# Recognition of a soybean saposin B-type domain protein by a minibinder

A phenylalanine sits on an exposed strand of the target, a saposin B-type domain-containing protein from Glycine max, offering its ring to one part of a binder and its backbone to another. The binder here has 69 residues. All structures and binding outcomes below come from computational prediction, and none is measured in the laboratory.

Target sequence: MSNEIKLIFHHNGKFIQNGNGALEYVDGEFCVWEEVETDLVNVWTPQELCKACRNYVKFVSVCYLVHGIGLQKLENDRDVLSMCQIGLADPKKRSACILIKC

Starting binder: PPKSQFEVSDELIEILSEAGLKRFNYFPRNGKIVVEVKDDNGLLFVVEEDSPEEAIEEVRRVVRERRRQ

Structure prediction before any mutation:
Amino acid sequence: MSNEIKLIFHHNGKFIQNGNGALEYVDGEFCVWEEVETDLVNVWTPQELCKACRNYVKFVSVCYLVHGIGLQKLENDRDVLSMCQIGLADPKKRSACILIKC
Amino acid sequence: PPKSQFEVSDELIEILSEAGLKRFNYFPRNGKIVVEVKDDNGLLFVVEEDSPEEAIEEVRRVVRERRRQ
């Protein structure tokens, strides 16, 4: 069975709180990778995407976006699995949003 | 209020995915917004505008023009 998602990789930006206290990511860049097999996504995927987009090699933390909840840390294989499962749960979008703090 | 980066990315993905264009980068350069759209042969087209909203509209225009040909 095909378990493909879009990976939307946001980088080189910063997190700010707006007037409502919600967390936003601003002044950044992003790239999109279509048709990524979730079986191939792992804890090293953000580093590989970073190199492919803008050749960054250092960053402090990696997050993913959960719609309606906010940013969750992406630190281990359980986080990767959760991100992919959430991304596949919306058949219209079938995407995961990854964000880098450098 | 201005569009968030998540709103900009969603809108560009919608436009480009409908056109079958699967690879693109969005970044600021020299006070402007750049969108680079690629295919298997390399860079397909580039848009450079003063704002995210203008960049989205120019990408939409280019995609529509390409479909007419």

Initially, the binder's first helix lies against that ring, target Phe30, while its first strand pairs with the target backbone at Phe30 and Val32. Each round mutates the binder and is compared with the baseline, the best design so far.

## 1. F24Y

Phe24, on the binder's strand, packs against target Phe30 and Val32. Following F24Y, the complex shows greatly improved predicted binding and becomes the baseline.

Tyr24 keeps the Val32 contacts, leaves Phe30 and hydrogen-bonds to target Glu34, whose backbone also gains a bond from binder Arg23. A hydroxyl suits a carboxylate neighbor and may help settle this particular design.

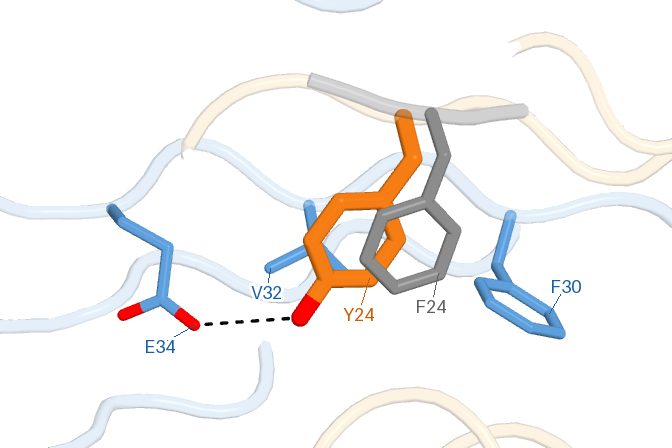
F24Y beside target Phe30, Val32 and Glu34, with the old side chain gray, the new one orange and target residues blue. Throughout, dashed lines are the polar contacts of just the one model drawn; the discussion ignores those that don't recur across predictions.

## 2. N25S

Binder Asn25, next along the strand, only grazes target Phe30, Cys31 and Cys53. The predicted outlook for N25S is neutral, and the baseline stands.

Serine rests against Cys31. One small polar residue apparently serves as well as another here.

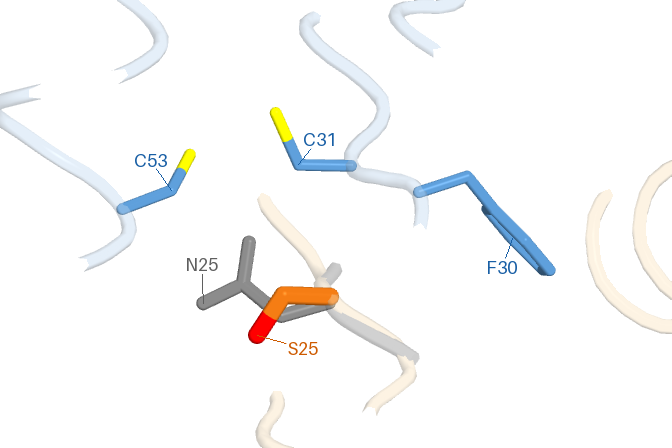
N25S with target Phe30, Cys31 and Cys53.

## 3. S4H/S17Y/K22N/Y26A

In the binder, loop residue Ser4 touches target Glu24, and helical Ser17 hydrogen-bonds to Glu34. Lys22 pairs with the Glu34 backbone and forms a salt bridge to Glu35, while Tyr26 pairs with and packs against Phe30. Versus the baseline, this variant is predicted to bind far worse and is dropped.

No reliable pose emerges. Losing both a positive charge and an aromatic ring could be costly, but the effects cannot be separated.

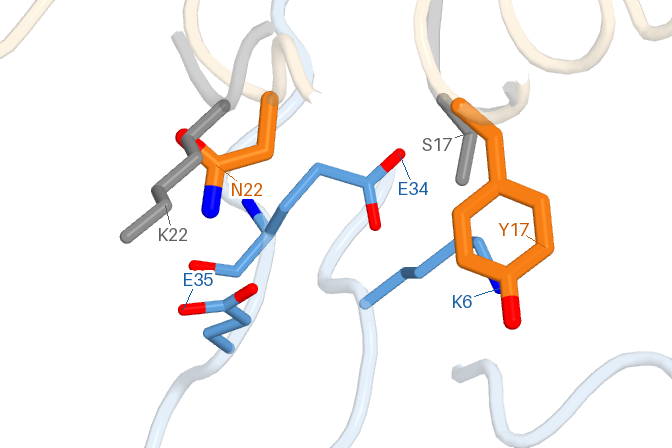
K22N and S17Y, laid onto the earlier design's pose, with target Lys6, Glu34 and Glu35.

## 4. Q5Y/L12I

Both positions lie on the binder's helix. Gln5 hydrogen-bonds to target His10 and the backbone of Tyr25, Gly28 and Glu29, and Leu12 touches Phe30. The computed effect of Q5Y/L12I is favorable, and both mutations enter the baseline.

Tyr5 retains bonds to His10 and the Glu29 backbone, plausibly offering a broader, stiffer surface to the same pocket. Binder Ile12 and Ile13 both meet Phe30, and Ser17 gains a bond to target Lys6, although binder Phe6 loses some packing. This round alone cannot divide the credit.

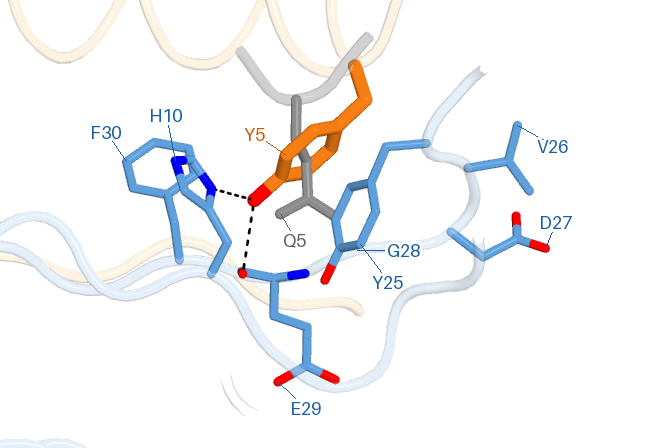
Q5Y with target His10 and the stretch from Tyr25 to Phe30.

## 5. Y5Q/F6K/R23K/Y24M

Binder Tyr5 and Phe6 pack against target His10 and Tyr25, Arg23 lies on Trp33, and Tyr24 bonds to Glu34. Consider their joint replacement, which is expected to worsen binding sharply and is not kept.

Gln5 still bonds to His10, but binder Lys6 shifts to target Leu65, Lys23 leaves Trp33, and Met24 lacks the Glu34 bond. Binder Ile12 and Ile13 also lose Phe30, suggesting a less well seated helix.

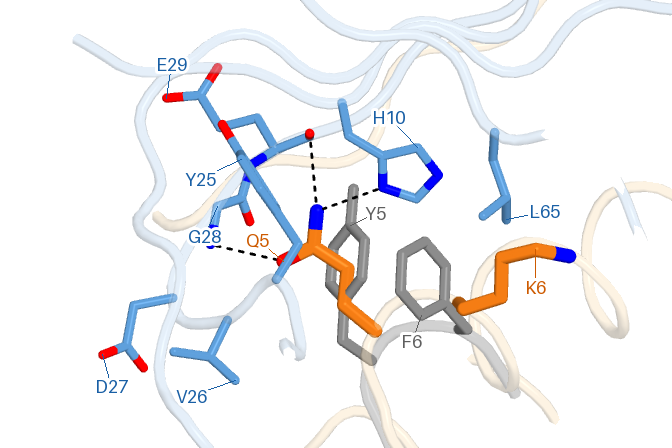
Y5Q and F6K with target His10, Tyr25 through Glu29, and Leu65.

## 6. Y5W/S9M/K22R/N25E

Binder Tyr5 bonds to target His10, Ser9 touches Phe30, Lys22 bridges to Glu35, and Asn25 touches Cys31. With these mutations introduced, predicted affinity falls, so the baseline remains.

Trp5 moves toward target Val26 and Asp27 without its predecessor's hydrogen bonds, and Arg22 loses the salt bridge. Binder Arg29 also approaches the like-charged target Arg54. These changes may outweigh new contacts from Met9 to His10 and from Glu25 to Cys53 and Arg54.

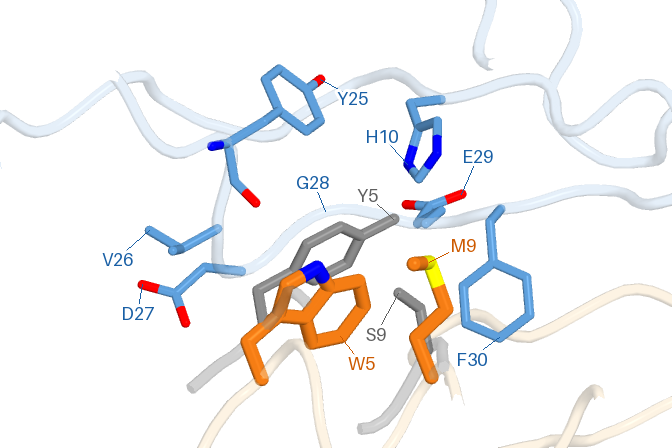
Y5W and S9M with target His10 and Tyr25 through Phe30.

## 7. Y5L/I13A/R23H/P28I

Binder Tyr5 occupies the pocket by target His10, and Ile13 covers Ile8, Phe30 and Val32. On the strand, Arg23 touches Trp33 and Pro28 touches Glu29. Following these mutations, the complex shows severely impaired predicted binding, and the variant is discarded.

Its placement is uncertain. Leucine has no side-chain hydrogen-bonding group and alanine covers little surface, so the helix may lose two footholds together.

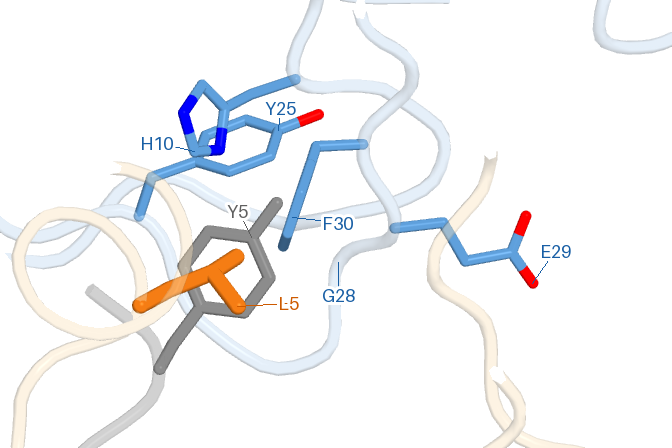
Y5L with target His10, Tyr25, Gly28, Glu29 and Phe30.

## 8. I13K/R23K/Y26F/F27S

Binder Ile13 and Tyr26 both contact target Phe30, while Arg23 meets Trp33 and Phe27 meets Glu29 and Arg54. The predicted outlook for this combination is strongly negative, and it goes no further.

There is no trustworthy pose to inspect. A charged lysine facing the greasy patch of target Ile8, Phe30 and Val32 is one plausible cause.

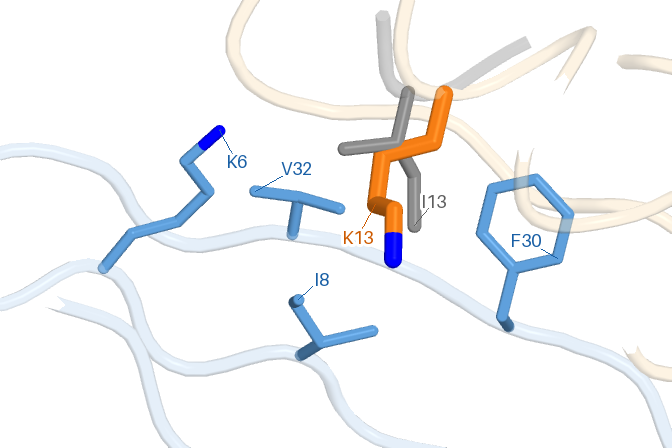
I13K with target Lys6, Ile8, Phe30 and Val32.

## 9. Y5F

Binder Tyr5 combines ring packing with hydrogen bonds to target His10 and the Glu29 backbone. Versus the baseline, Y5F is predicted to bind much worse, so tyrosine stays.

Phe5 touches the same target residues but makes neither bond. Since only the hydroxyl is removed, the comparison suggests that an aromatic ring needs this polar attachment to serve the pocket well.

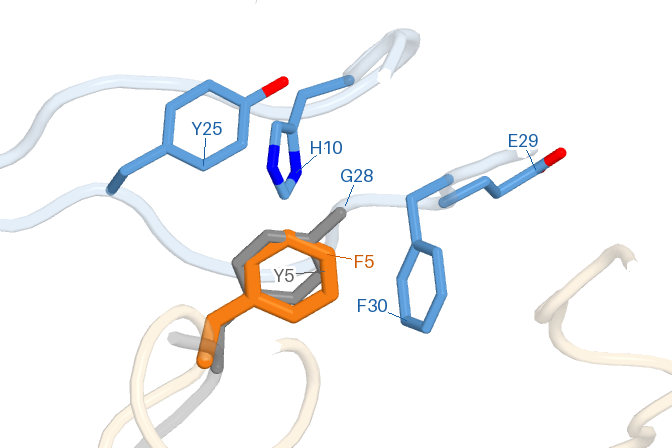
Y5F with target His10, Tyr25, Gly28, Glu29 and Phe30.

## 10. Y24F

Binder Tyr24 packs on target Val32 and bonds to Glu34. The computed effect of Y24F is neutral, leaving the baseline as it is.

Phe24 gives up the Glu34 bond but regains Phe30. The hydroxyl that helps so much in round 1 thus appears dispensable once Q5Y/L12I is present, a dependence on background that the contacts do not fully explain.

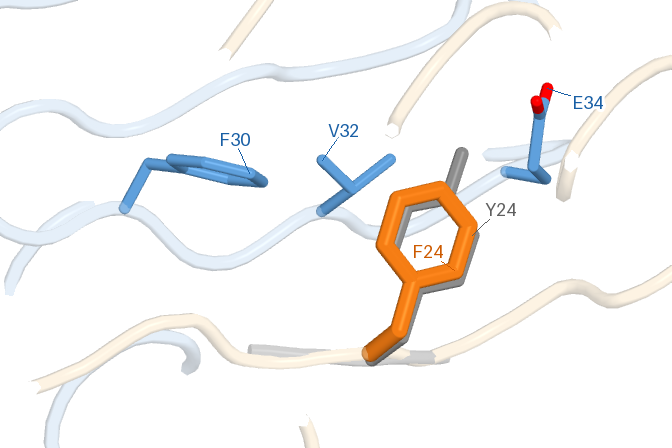
Y24F with target Phe30, Val32 and Glu34.

## 11. Y5D/K22R/Y24F/N25L

Binder Tyr5 bonds to target His10, Lys22 to Glu35 and Tyr24 to Glu34, while Asn25 rests on Cys31. Consider this set of mutations, which is expected to weaken binding greatly and is set aside.

The binder finds no dependable position. Y24F is tolerated alone, so suspicion falls on the others, particularly a short, acidic Asp5 near target Asp27 and Glu29.

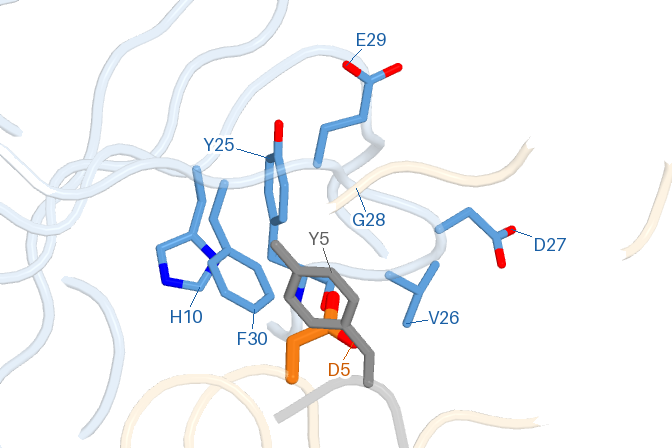
Y5D with target His10 and Tyr25 through Phe30.

## 12. I12Y/I13L/S17L/Y26V

Binder Ile12, Ile13 and Tyr26 gather around target Phe30, and Ser17 bonds to Lys6 and Glu34. With these replacements introduced, predicted affinity falls steeply, and the baseline is retained.

No pose is assigned with confidence. Reshaping the cluster around Phe30 while placing a leucine between charged partners may be too disruptive.

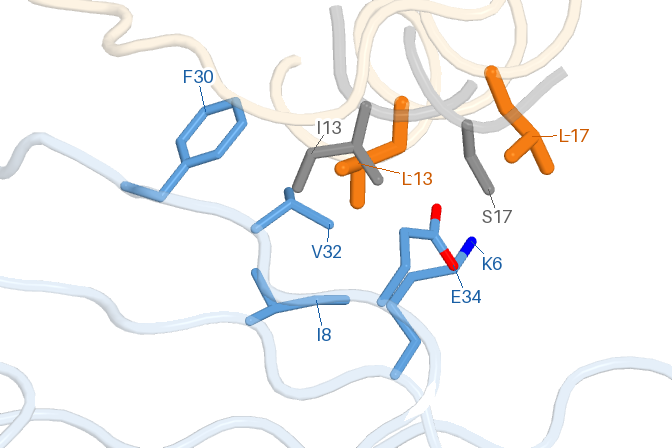
I13L and S17L with target Lys6, Ile8, Phe30, Val32 and Glu34.

## 13. Y5M/S9I/I13L/S17R

Along the binder's helix, Tyr5 engages target His10, Ser9 and Ile13 touch Phe30, and Ser17 links Lys6 and Glu34. Following these mutations, modelled binding is heavily impaired, and none is carried forward.

The arrangement of the complex is unresolved. Methionine cannot replace the tyrosine hydroxyl, and arginine might repel target Lys6, though neither effect is isolated.

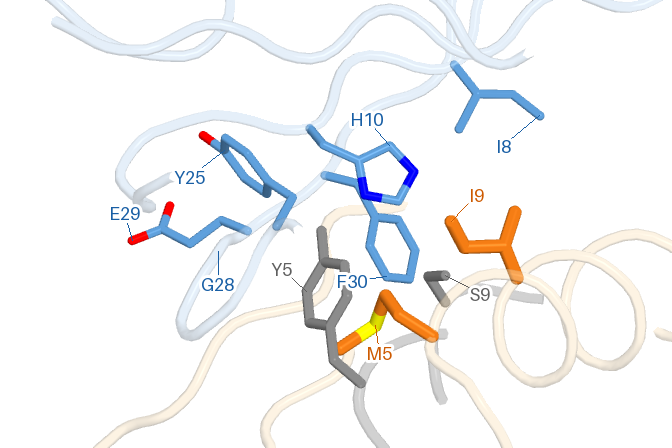
Y5M and S9I with target Ile8, His10, Tyr25, Gly28, Glu29 and Phe30.

## 14. I13L

Binder Ile13 spans target Ile8, Phe30 and Val32. The predicted outlook for I13L is negative, so isoleucine remains.

Leu13 keeps Ile8 and Val32 but loses Phe30. The two side chains are isomers, which points to branching and fit as important alongside hydrophobicity.

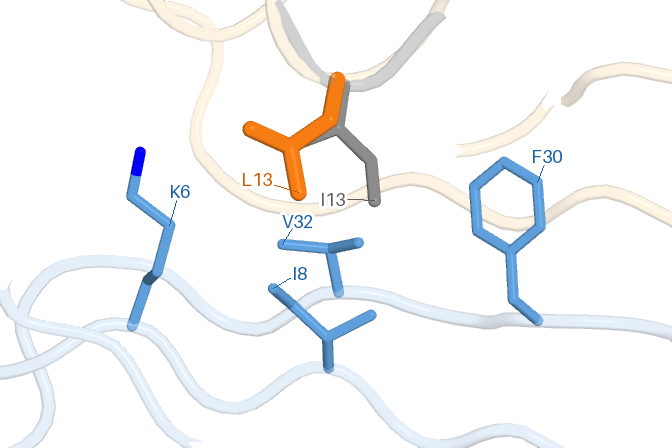
I13L with target Lys6, Ile8, Phe30 and Val32.

## 15. S9G/R23Q/F27I/P28R

Binder Ser9 touches target Phe30 and Arg23 lies on Trp33. Further along the strand, Phe27 meets Glu29 and Arg54, and Pro28 meets Glu29. Versus the baseline, this variant is predicted to bind better and takes its place.

Gln23 keeps Trp33 and bonds to the Val32 backbone. Arg28 forms a salt bridge to target Asp27 and a backbone bond to Glu29, supplying a charge and an amide hydrogen that proline lacks. Gly9 and Ile27 make only marginal contact. The new polar bonds are a likely, though unisolated, source of the gain.

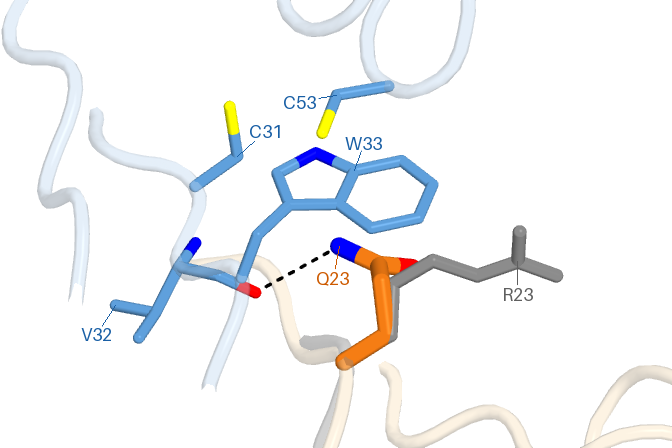
R23Q with target Cys31, Val32, Trp33 and Cys53.

## 16. I12L

Binder Ile12 packs against target Phe30. The computed effect of I12L is neutral, and the baseline keeps isoleucine.

Leucine makes the same contact, so this position seems less selective than its neighbor. The result also hints that Q5Y drives the gain in round 4.

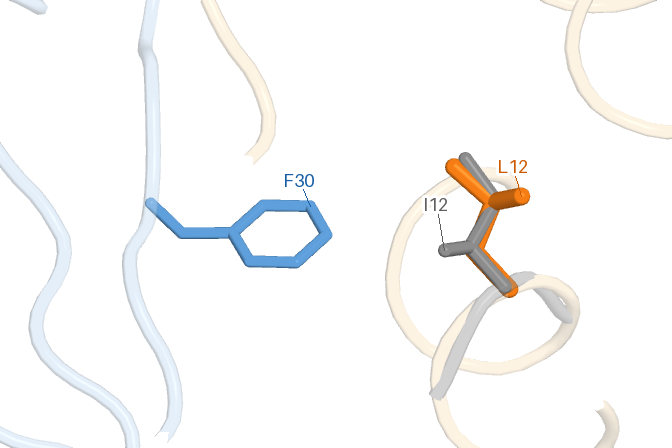
I12L with target Phe30.

## 17. Y5E

Binder Tyr5 bonds to target His10 and the Glu29 backbone while packing against Phe30. Consider Y5E, which is expected to worsen binding and is not adopted.

Glu5 touches only target Tyr25 and Gly28. Binder Arg28 gains a bond to the Gly28 backbone but loses its Asp27 salt bridge, and Gln23 loses its Val32 bond. A carboxylate probably fits poorly beside this already acidic turn.

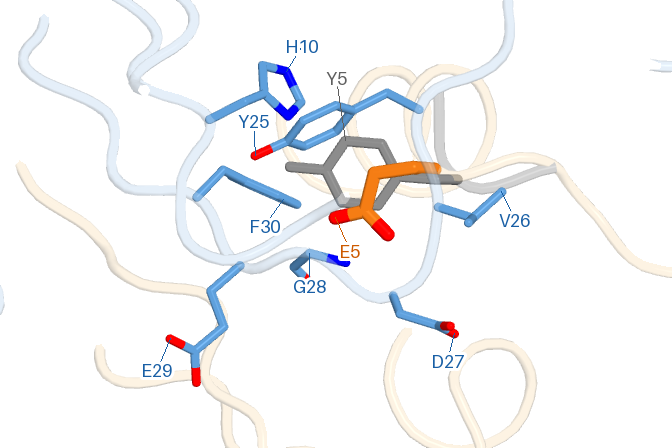
Y5E with target His10 and Tyr25 through Phe30.

## 18. S4P/Y24D

Binder Ser4 just brushes target Glu24, whereas Tyr24 packs against Val32 and Glu34 and bonds to the latter. With S4P/Y24D introduced, predicted affinity drops sharply, and the baseline holds.

Pro4 has no persistent contact, Asp24 retains only backbone pairing with Val32, and binder Ser17 loses its Glu34 bond. Replacing a ring with a negative charge near Glu34 is the likelier cause, although proline may contribute.

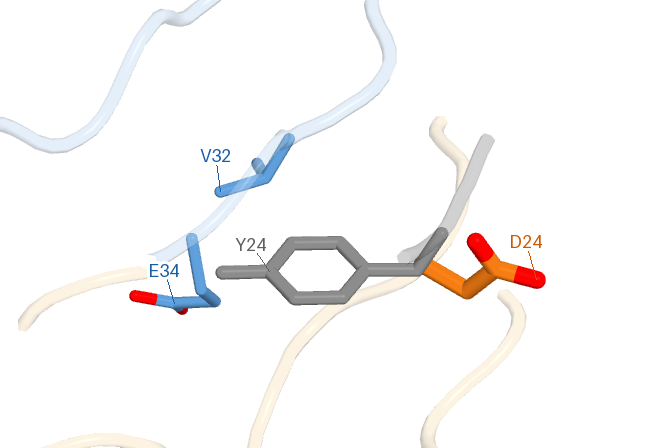
Y24D with target Val32 and Glu34.

## 19. F6Y/I13T/I27V/R28L

Binder Phe6 packs on target His10 and Tyr25, and Ile13 on Lys6, Ile8, Phe30 and Val32. Ile27 skims Glu29 and Arg54, and Arg28 bridges to Asp27. Following these mutations, the complex shows much poorer predicted binding and is not retained.

Tyr6 bonds to the target Tyr25 backbone but leaves His10, and Val27 touches Glu29. Thr13 reaches only target Lys6, while Leu28 keeps the Glu29 backbone bond without the salt bridge. Lost hydrophobic cover and charge pairing plausibly combine.

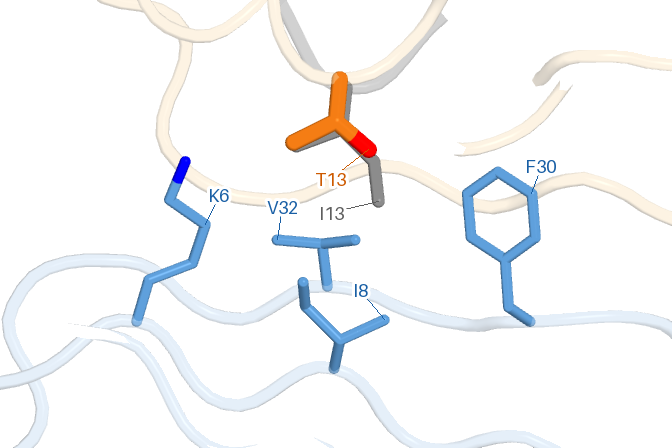
I13T with target Lys6, Ile8, Phe30 and Val32.

## What the target asks of a binder

The best design comes from round 15 and carries Q5Y/S9G/L12I/R23Q/F24Y/F27I/P28R. It has a confidently modelled interface and is predicted to bind far better than the starting binder.

Final binder: PPKSYFEVGDEIIEILSEAGLKQYNYIRRNGKIVVEVKDDNGLLFVVEEDSPEEAIEEVRRVVRERRRQ

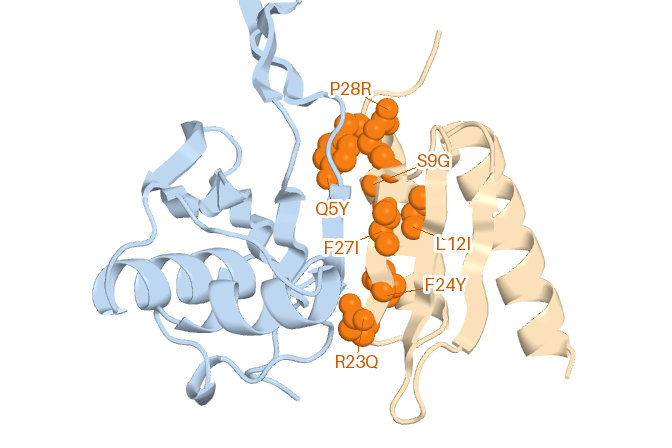
The final complex, with the target pale blue, the binder pale orange and side chains that differ from the start as orange spheres.

The predictions favor a helix with tyrosine at binder position 5, packing beside target His10 while hydrogen-bonding to it and the Glu29 backbone. They favor isoleucine at 13, over target Ile8, Phe30 and Val32, whereas 12 accepts leucine or isoleucine. Binder Phe6 and Ser17 add packing and polar bonds, though neither is tested alone.

Alongside the helix, the favored binder pairs its backbone with target Phe30, Val32 and Glu34 through Tyr26, an aromatic residue at 24, and Lys22. Tyrosine is the safer choice at 24, and 25 accepts asparagine or serine. Binder Lys22 and Arg28 meet target Glu35 and Asp27 at either end, and Gln23 bonds to the Val32 backbone, although their individual worth is unresolved.

The predictions argue against removing the hydroxyl at binder position 5, placing an acid there or probably at 24, and exchanging Ile13 for leucine. Small, polar or charged residues at 13 also accompany large predicted losses, though always with other mutations.